Mutating a nanobody against a bacterial DUF3037 protein

The target is a bacterial DUF3037 domain-containing protein.

Target sequence: MPAPSSYDYAVIRLVPSVERGECINVGVILYCRTRRFLGVLTQLDSQRVLTLAPDIDLDAIREHLDTLMLISSGDPAVGSLSQLSQPERFHWLVSPRSTIIQISPVHSGLCTDPEAALQHLLKTMVPVTSAQAISSRSEYR

Starting nanobody, numbered sequentially rather than by an antibody scheme: QLQLVESGGGLVQAGGSMRLSCAASRNLDYFVTGWHRQAPGKQRELVAKIFSSITKYADSVKGRFTISRDNTKNTVYLQMNSLKVEDTAVYYCAAKNLINGESYWGQGTQVTVSS

Computed backbone of the complex, before any changes:
Amino acid sequence: MPAPSSYDYAVIRLVPSVERGECINVGVILYCRTRRFLGVLTQLDSQRVLTLAPDIDLDAIREHLDTLMLISSGDPAVGSLSQLSQPERFHWLVSPRSTIIQISPVHSGLCTDPEAALQHLLKTMVPVTSAQAISSRSEYR
Amino acid sequence: QLQLVESGGGLVQAGGSMRLSCAASRNLDYFVTGWHRQAPGKQRELVAKIFSSITKYADSVKGRFTISRDNTKNTVYLQMNSLKVEDTAVYYCAAKNLINGESYWGQGTQVTVSS
């Protein structure tokens, strides 16, 4: 049996009004150093988001979230950030921000498969409406 | 496990247009997708790639080629306009999983541009 590995994770939050502090979880960042894994998964439930913030620009939010996924993978399209190591990219991803996309405090857990752990955390932390869960495809990324 | 199947290649006159399609066997959530090409005696090169609204093009095709993706059909397209003889190559569809880094390739489709 492989020994479990420690991971760090954070929740990605949409905060349409900083003053009111109301937020919706929209993704998860997970880093597992010993398995050399850094991943981001997002789920943008347009129905839940538009109920909270009817005037929000969903396309801009989706683009921001997609940029976070590219940073986690180190894709050259993110420019100089692609030159950072995995741990440096994780540190950048979880750094505090004052935008409407914010990151929770970092938490820890144990896993044997960090990709499976990331998928499980997404389901647990980022709820969707029943219709969105069935049709969660790239158009709602 | 992801399978990619290209279609739409063939013979076209210089200055003409052609559209390539790449059908994926599953949804493309969290995949960067795109097209590469390899001309005889040359190395395979990136033509275009797309993830969400983020695109990248080779300088040699910028302004002439447009990549797009229909996620309801799990299909990636390459619209090629103002074709030149230099665009003659085998075009490969590619996808990379952003979570685990795994890459997948199609078998390729021949595009031949005649003068």
């Amino acid at each position: 049996m492989p020994a479990p590995s420690s991971y760090d994770y954070a929740v990605i939050r949409l905060v349409p009004s900083v003053e009111r502090g109301e937020c919706i979880n929209v993704g998860v960042i997970l880093y597992c150093r010993t398995r050399r894994f850094l991943g981001v998964l997002t789920q943008l439930d347009s129905q839940r988001v538009l109920t909270l913030a009817p005037d929000i620009d969903l396309d801009a939010i989706r683009e921001h979230l997609d940029t976070l996924m590219l940073i986690s993978s180190g894709d050259p399209a993110v420019g100089s950030l692609s030159q950072l190591s995995q741990p440096e990219r994780f540190h950048w991803l979880v750094s505090p921000r004052s935008t409407i996309i914010q990151i929770s405090p970092v938490h820890s857990g144990l896993c044997t498969d960090p990709e499976a752990a990331l998928q499980h955390l997404l389901k647990t932390m980022v709820p969707v409406t029943s219709a969105q869960a069935i049709s969660s495809r790239s158009e709602y990324r | 496990q992801l399978q990619l199947v290209e279609s739409g290649g063939g013979l076209v006159q210089a200055g003409g247009s052609m559209r390539l399609s790449c059908a994926a066997s599953r949804n493309l959530d969290y995949f960067v997708t795109g097209w590469h090409r390899q001309a005889p005696g040359k190395q395979r090169e990136l033509v275009a790639k797309i993830f969400s609204s983020i695109t990248k093009y080779a300088d040699s095709v910028k302004g002439r080629f447009t990549i797009s993706r229909d996620n309801t059909k799990n299909t990636v397209y390459l619209q090629m306009n103002s074709l030149k003889v230099e665009d003659t190559a085998v075009y490969y569809c590619a996808a990379k999983n952003l979570i685990n880094g795994e890459s997948y390739w199609g078998q390729g489709t021949q595009v031949t541009v005649s003068s």

All structures here are computer models, and every effect on binding is predicted from them rather than measured.

Mutant 1. S52->T, in the nanobody's CDR2, is predicted to be deleterious. The serine lies against D66 on a target helix and hydrogen bonds to it, whereas the threonine version cannot be placed reliably on the target. Threonine keeps the hydroxyl, so its added methyl may be the problem at a close-fitting site. The starting sequence remains the template, the best design so far and the one the next mutant is built on.

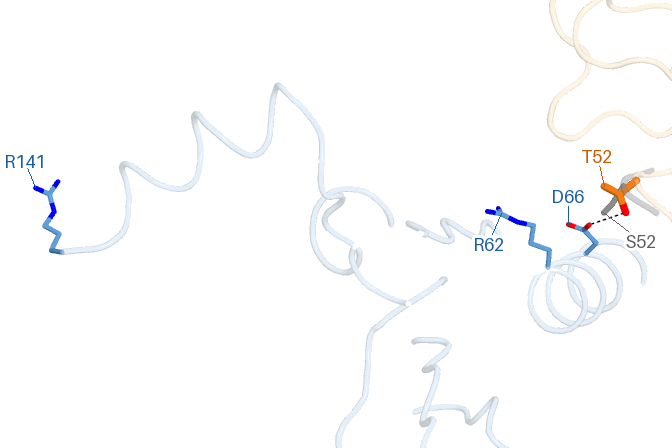
S52->T beside target R62, D66 and R141, with the old side chain in gray, the new one in orange and target residues in blue. Here and below, any dashes link polar atoms that lie close in one sampled model; a bond that most other predictions lack is treated as absent in the text.

Mutant 2. With V32->A in CDR1, computed binding goes up. Valine only grazes the target's L70 and D75, and alanine keeps just the light touch on D75. Meanwhile, binder I54 gains a contact with target E63. Trimming this side chain may let CDR2 settle more closely against the helix. A32 joins the template.

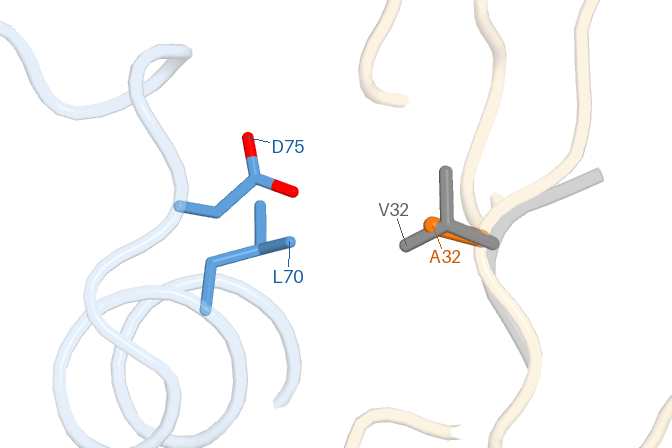
V32->A with target residues L70 and D75.

Mutant 3. I54->T in CDR2 gives a large predicted loss. Isoleucine rests against the target's E63 and L70, and with threonine the model finds no dependable binding arrangement. Both side chains branch at the beta carbon, but threonine is shorter and polar, which suggests that the position needs isoleucine's reach and nonpolar surface. The template keeps I54.

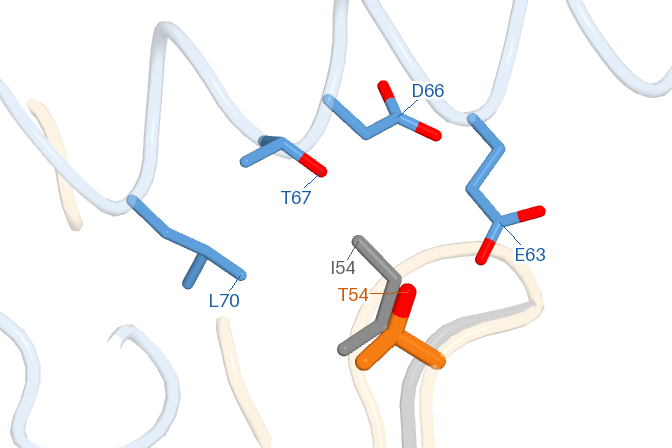
I54->T laid onto the template's pose, with target E63, D66, T67 and L70.

Mutant 4. K56->A, also in CDR2, is predicted to be beneficial. Neither lysine nor alanine holds a lasting contact with the target, but the neighbors adjust: binder S53 gains a hydrogen bond to target E63, while binder I54 loses its packing on that residue. The benefit therefore looks indirect, perhaps a small repositioning of the loop once the long, charged side chain is gone. A56 is carried forward alongside A32.

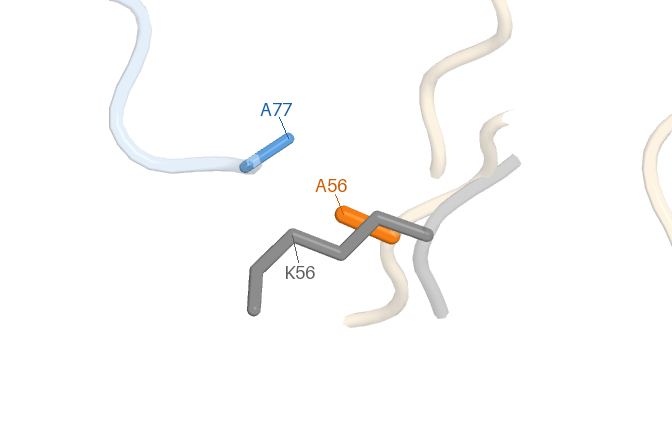
K56->A with target residue A77.

Mutant 5. Y30->W in CDR1 makes a much poorer predicted binder. Both rings lie against L41 on a target strand and M69 on the target helix, so the contacts alone do not explain the drop. The bulkier indole may be hard to accommodate here, even though it reaches the same hydrophobic partners. The mutation is dropped.

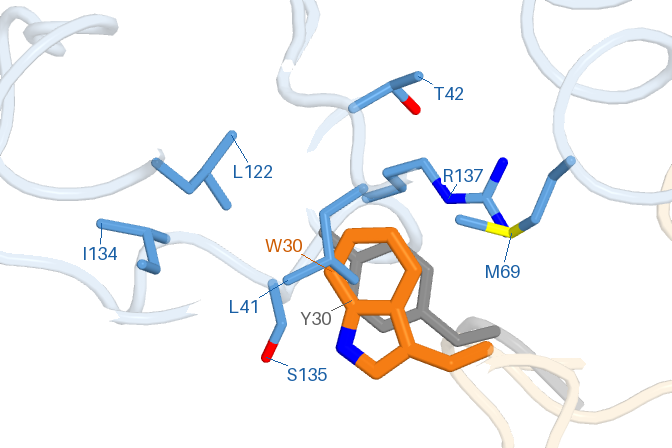
Y30->W among target residues including L41, T42, M69 and L122.

Mutant 6. R26->G in CDR1 is predicted to be neutral. Arginine only brushes Y140 near the target's C terminus, and glycine makes no persistent contact. Since the whole side chain can go with little computed effect, that glancing contact probably contributes little. The template is unchanged.

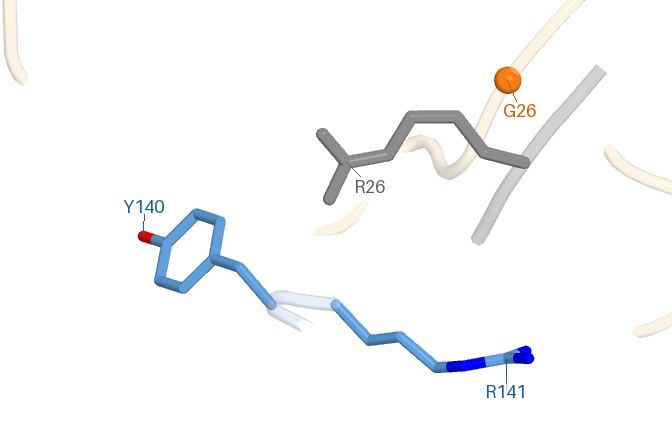
R26->G with target Y140 and R141.

Mutant 7. For N27->Y in CDR1, computed binding goes down. Asparagine lightly touches the target's E139 and Y140, while tyrosine lies against target R137 instead. An aromatic ring on an arginine is often a favorable pairing, but here it may not repay the cost of fitting a large residue into the loop. N27 stays.

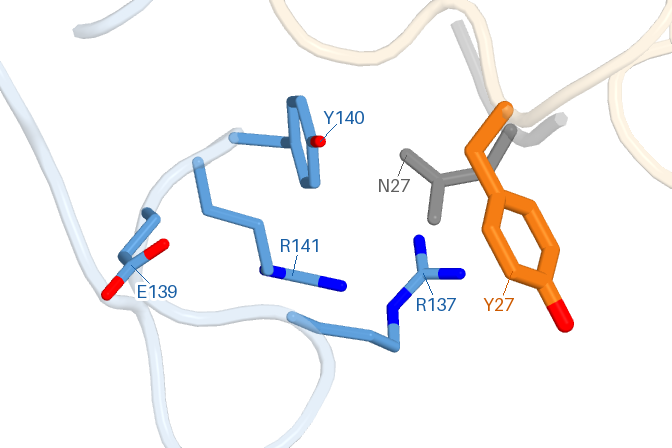
N27->Y with target R137, E139, Y140 and R141.

Mutant 8. F51->Y/N97->T, changing CDR2 and CDR3 together, is predicted to be strongly deleterious. In the template, F51 sits on the target's D66, M69 and L70, while N97 has no stable partner on the target. The double mutant's placement is too uncertain to read contacts from. Forcing a hydroxyl into the largely nonpolar patch under F51 is a plausible cause, but the effects of the two mutations cannot be separated. Neither is kept.

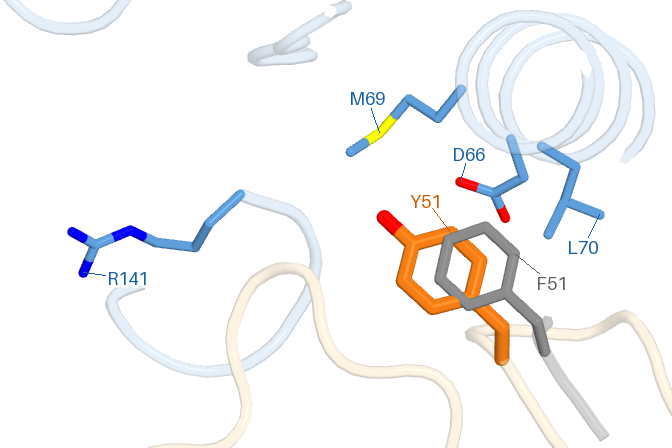
F51->Y with target D66, M69, L70 and R141.

Mutant 9. S52->V in CDR2 brings a large predicted loss. Valine cannot make serine's side-chain hydrogen bond to target D66, and no trustworthy model of the complex emerges. Threonine and valine both add a beta branch, and valine, which also lacks the hydroxyl, fares worse. Together they suggest that small size and hydrogen bonding both matter, and S52 is retained.

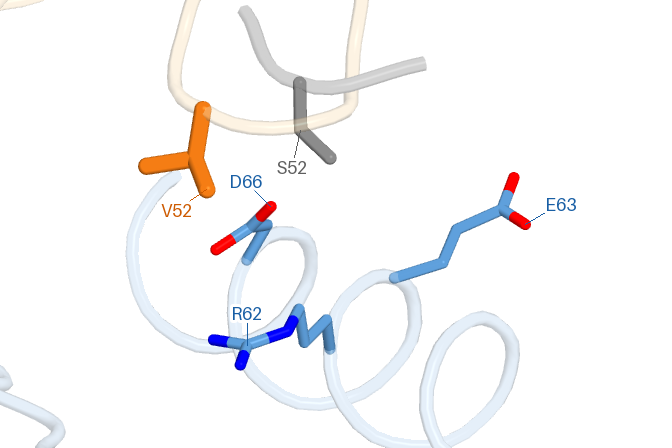
S52->V with target R62, E63 and D66.

Mutant 10. R26->E in CDR1 yields a poorer predicted binder. The faint contact with target Y140 disappears, and glutamate finds no steady replacement. Glycine loses the same contact and the same positive charge without a penalty, so the likelier cause is something glutamate adds, perhaps its negative charge. The template keeps R26.

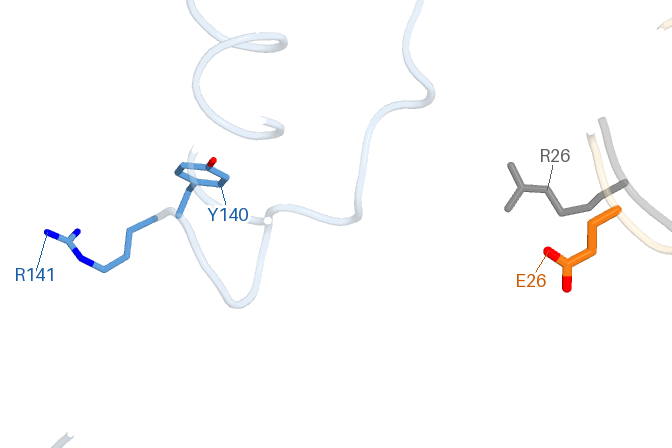
R26->E with target Y140 and R141.

Mutant 11. N97->Q in CDR3 lowers computed binding. Neither amide engages the target consistently, so the contacts offer no explanation. Asparagine may help shape the loop that presents binder L98 and I99, a job the longer glutamine could do less well. N97 stays in place.

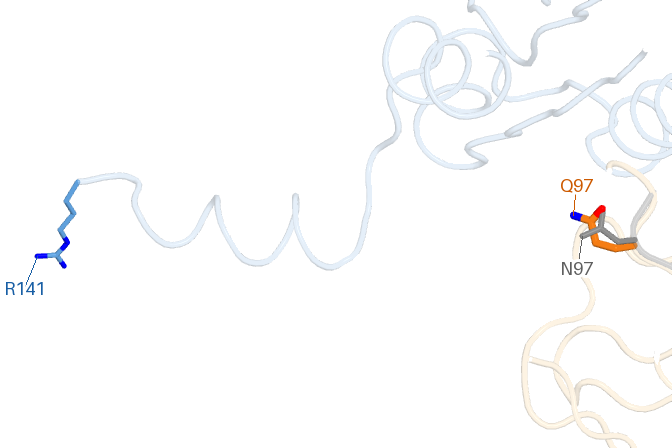
N97->Q with target residue R141.

Mutant 12. Y30->N/A56->L, in CDR1 and CDR2 respectively, gives a large predicted gain. N30 keeps tyrosine's contact with target M69 but gives up L41. L56 reaches P76 and A77 in a target loop that alanine does not engage. The nanobody also shifts on the target, and its I54 now lies along E63, D66, T67 and L70.

Leucine suits the nonpolar surfaces of proline and alanine, and a smaller residue at position 30 may leave room for the shift, which would fit the result with tryptophan. Neither mutation is tested alone, so the credit belongs to the pair. The template now carries N30, A32 and L56.

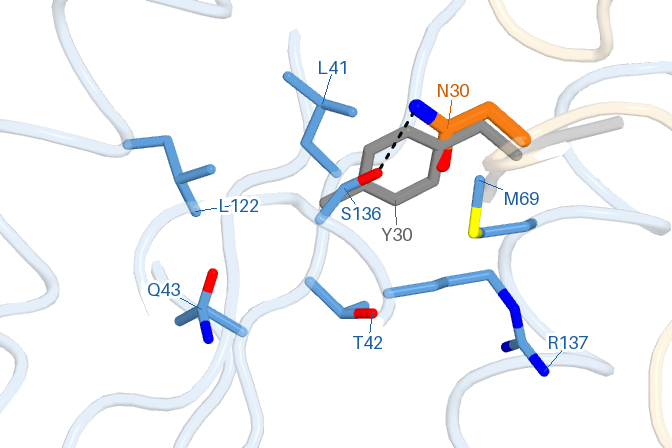
Y30->N among target residues including L41, M69, S136 and R137.

Mutant 13. L98->Q in CDR3 leaves computed binding about the same. Glutamine covers the same target residues as leucine, M69, L70 and S73, and adds a hydrogen bond to S73. That bond may only offset the cost of taking an amide out of water, a common outcome when a polar group replaces a hydrophobic one. L98 remains in the template.

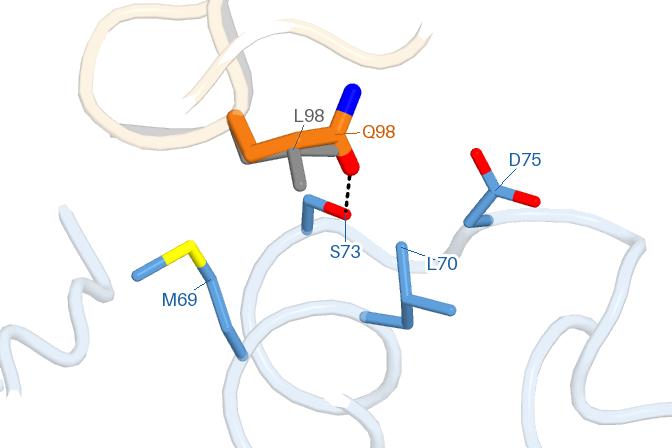
L98->Q with target M69, L70, S73 and D75.

Mutant 14. I54->R in CDR2 is predicted to be deleterious. Arginine still touches target L70 and forms hydrogen bonds to T67 and the backbone of A77. However, isoleucine's packing on E63, D66 and T67 is gone, and binder L56 loses its contact with target A77. The new polar bonds apparently do not make up for a snug fit along the helix, and I54 is kept.

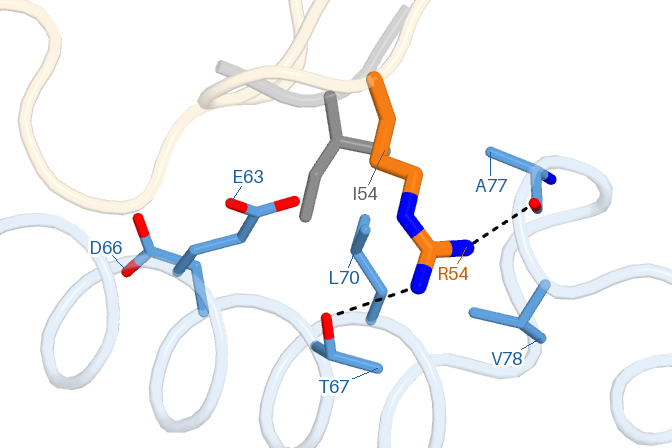
I54->R with target E63, D66, T67, L70, A77 and V78.

Mutant 15. With I54->N at the same position, computed binding falls steeply. Of isoleucine's partners on the target helix, asparagine retains only L70. Binder S53 picks up packing on target E63, but binder L56 comes away from both P76 and A77. Position 54 thus seems to seat its neighbors too. The short polar residues, threonine and asparagine, each cost their templates more than arginine does, perhaps because arginine's long stem supplies some nonpolar surface. The template does not change.

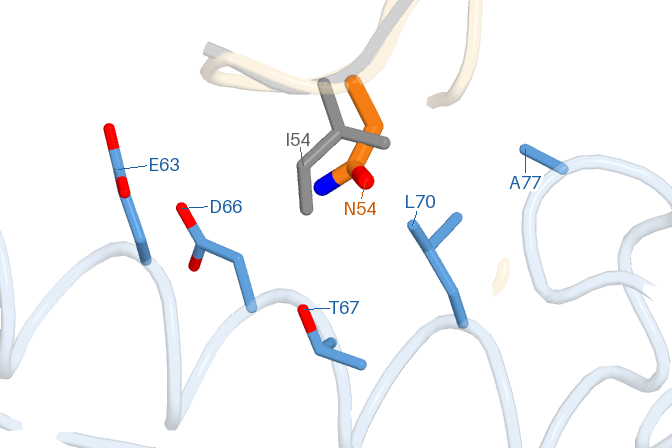
I54->N with target E63, D66, T67, L70 and A77.

Mutant 16. L56->I in CDR2 results in a predicted loss. Isoleucine keeps the contact with target A77 but misses P76, and binder I54 no longer rests on target T67. The two isomers are similarly hydrophobic, so shape is the likely difference: leucine branches farther from the backbone and may reach the proline more easily. L56 is retained.

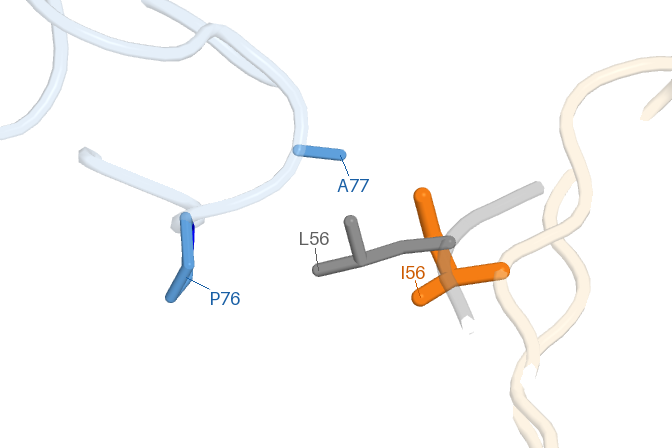
L56->I with target P76 and A77.

Mutant 17. I99->V in CDR3 makes no appreciable difference to predicted binding. Valine meets the same target residues as isoleucine, F37 and L41 in the strand region and E115 on a helix. The extra carbon seems dispensable as long as a branched nonpolar side chain covers this patch. The template keeps I99.

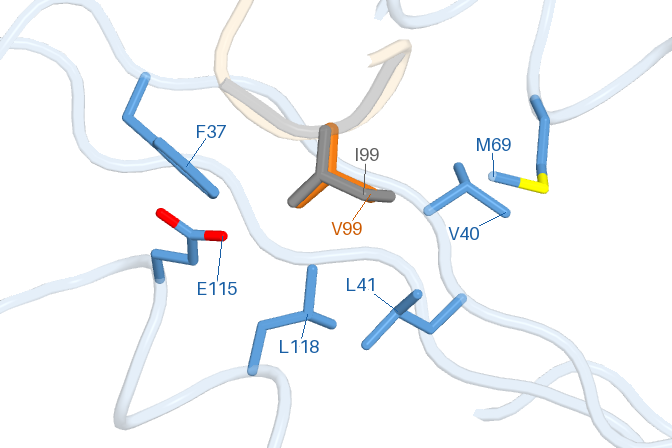
I99->V among target residues including F37, L41, E115 and L118.

The best design overall is mutant 12, which differs from the start by Y30->N/V32->A/K56->L. It is a far better predicted binder than the starting nanobody, and its interface is modelled with confidence.

Final sequence: QLQLVESGGGLVQAGGSMRLSCAASRNLDNFATGWHRQAPGKQRELVAKIFSSITLYADSVKGRFTISRDNTKNTVYLQMNSLKVEDTAVYYCAAKNLINGESYWGQGTQVTVSS

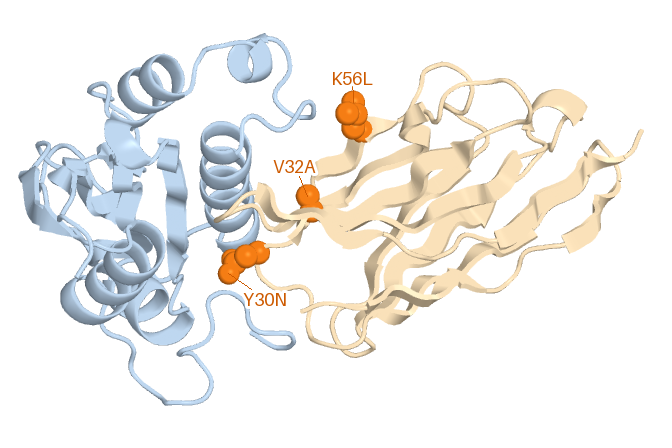
The whole final complex, with the target in pale blue, the binder in pale orange and the side chains changed by Y30->N/V32->A/K56->L as orange spheres.

On this target, the predictions favor close, mostly nonpolar coverage of the helix face from E63 to S73, largely by CDR2. Binder F51 covers the target's D66, M69 and L70 and also reaches R137, while binder I54 runs along E63, D66, T67 and L70. Two polar interactions accompany that packing. The small hydroxyl side chain of binder S52 bonds to target D66, and binder K49, which is never varied, forms a salt bridge with target D75.

Around that core, the models favor leucine at binder position 56 to reach target P76 and A77, in combination with asparagine at 30 against target M69 and a small alanine at 32. The contacting residues of CDR3 look more forgiving. Position 98 accepts leucine or glutamine over target M69, L70 and S73, and position 99 accepts isoleucine or valine against target F37, L41 and E115.

The predictions argue against beta branching at binder position 52, polar or charged residues at 54, isoleucine in place of leucine at 56, tryptophan at 30 and the F51->Y/N97->T pair. Positions with little target contact also call for care, since glutamate at 26, tyrosine at 27 and glutamine at 97 all lower computed binding. An added hydrogen bond is no guarantee of a predicted gain here, especially when it costs packing along the helix.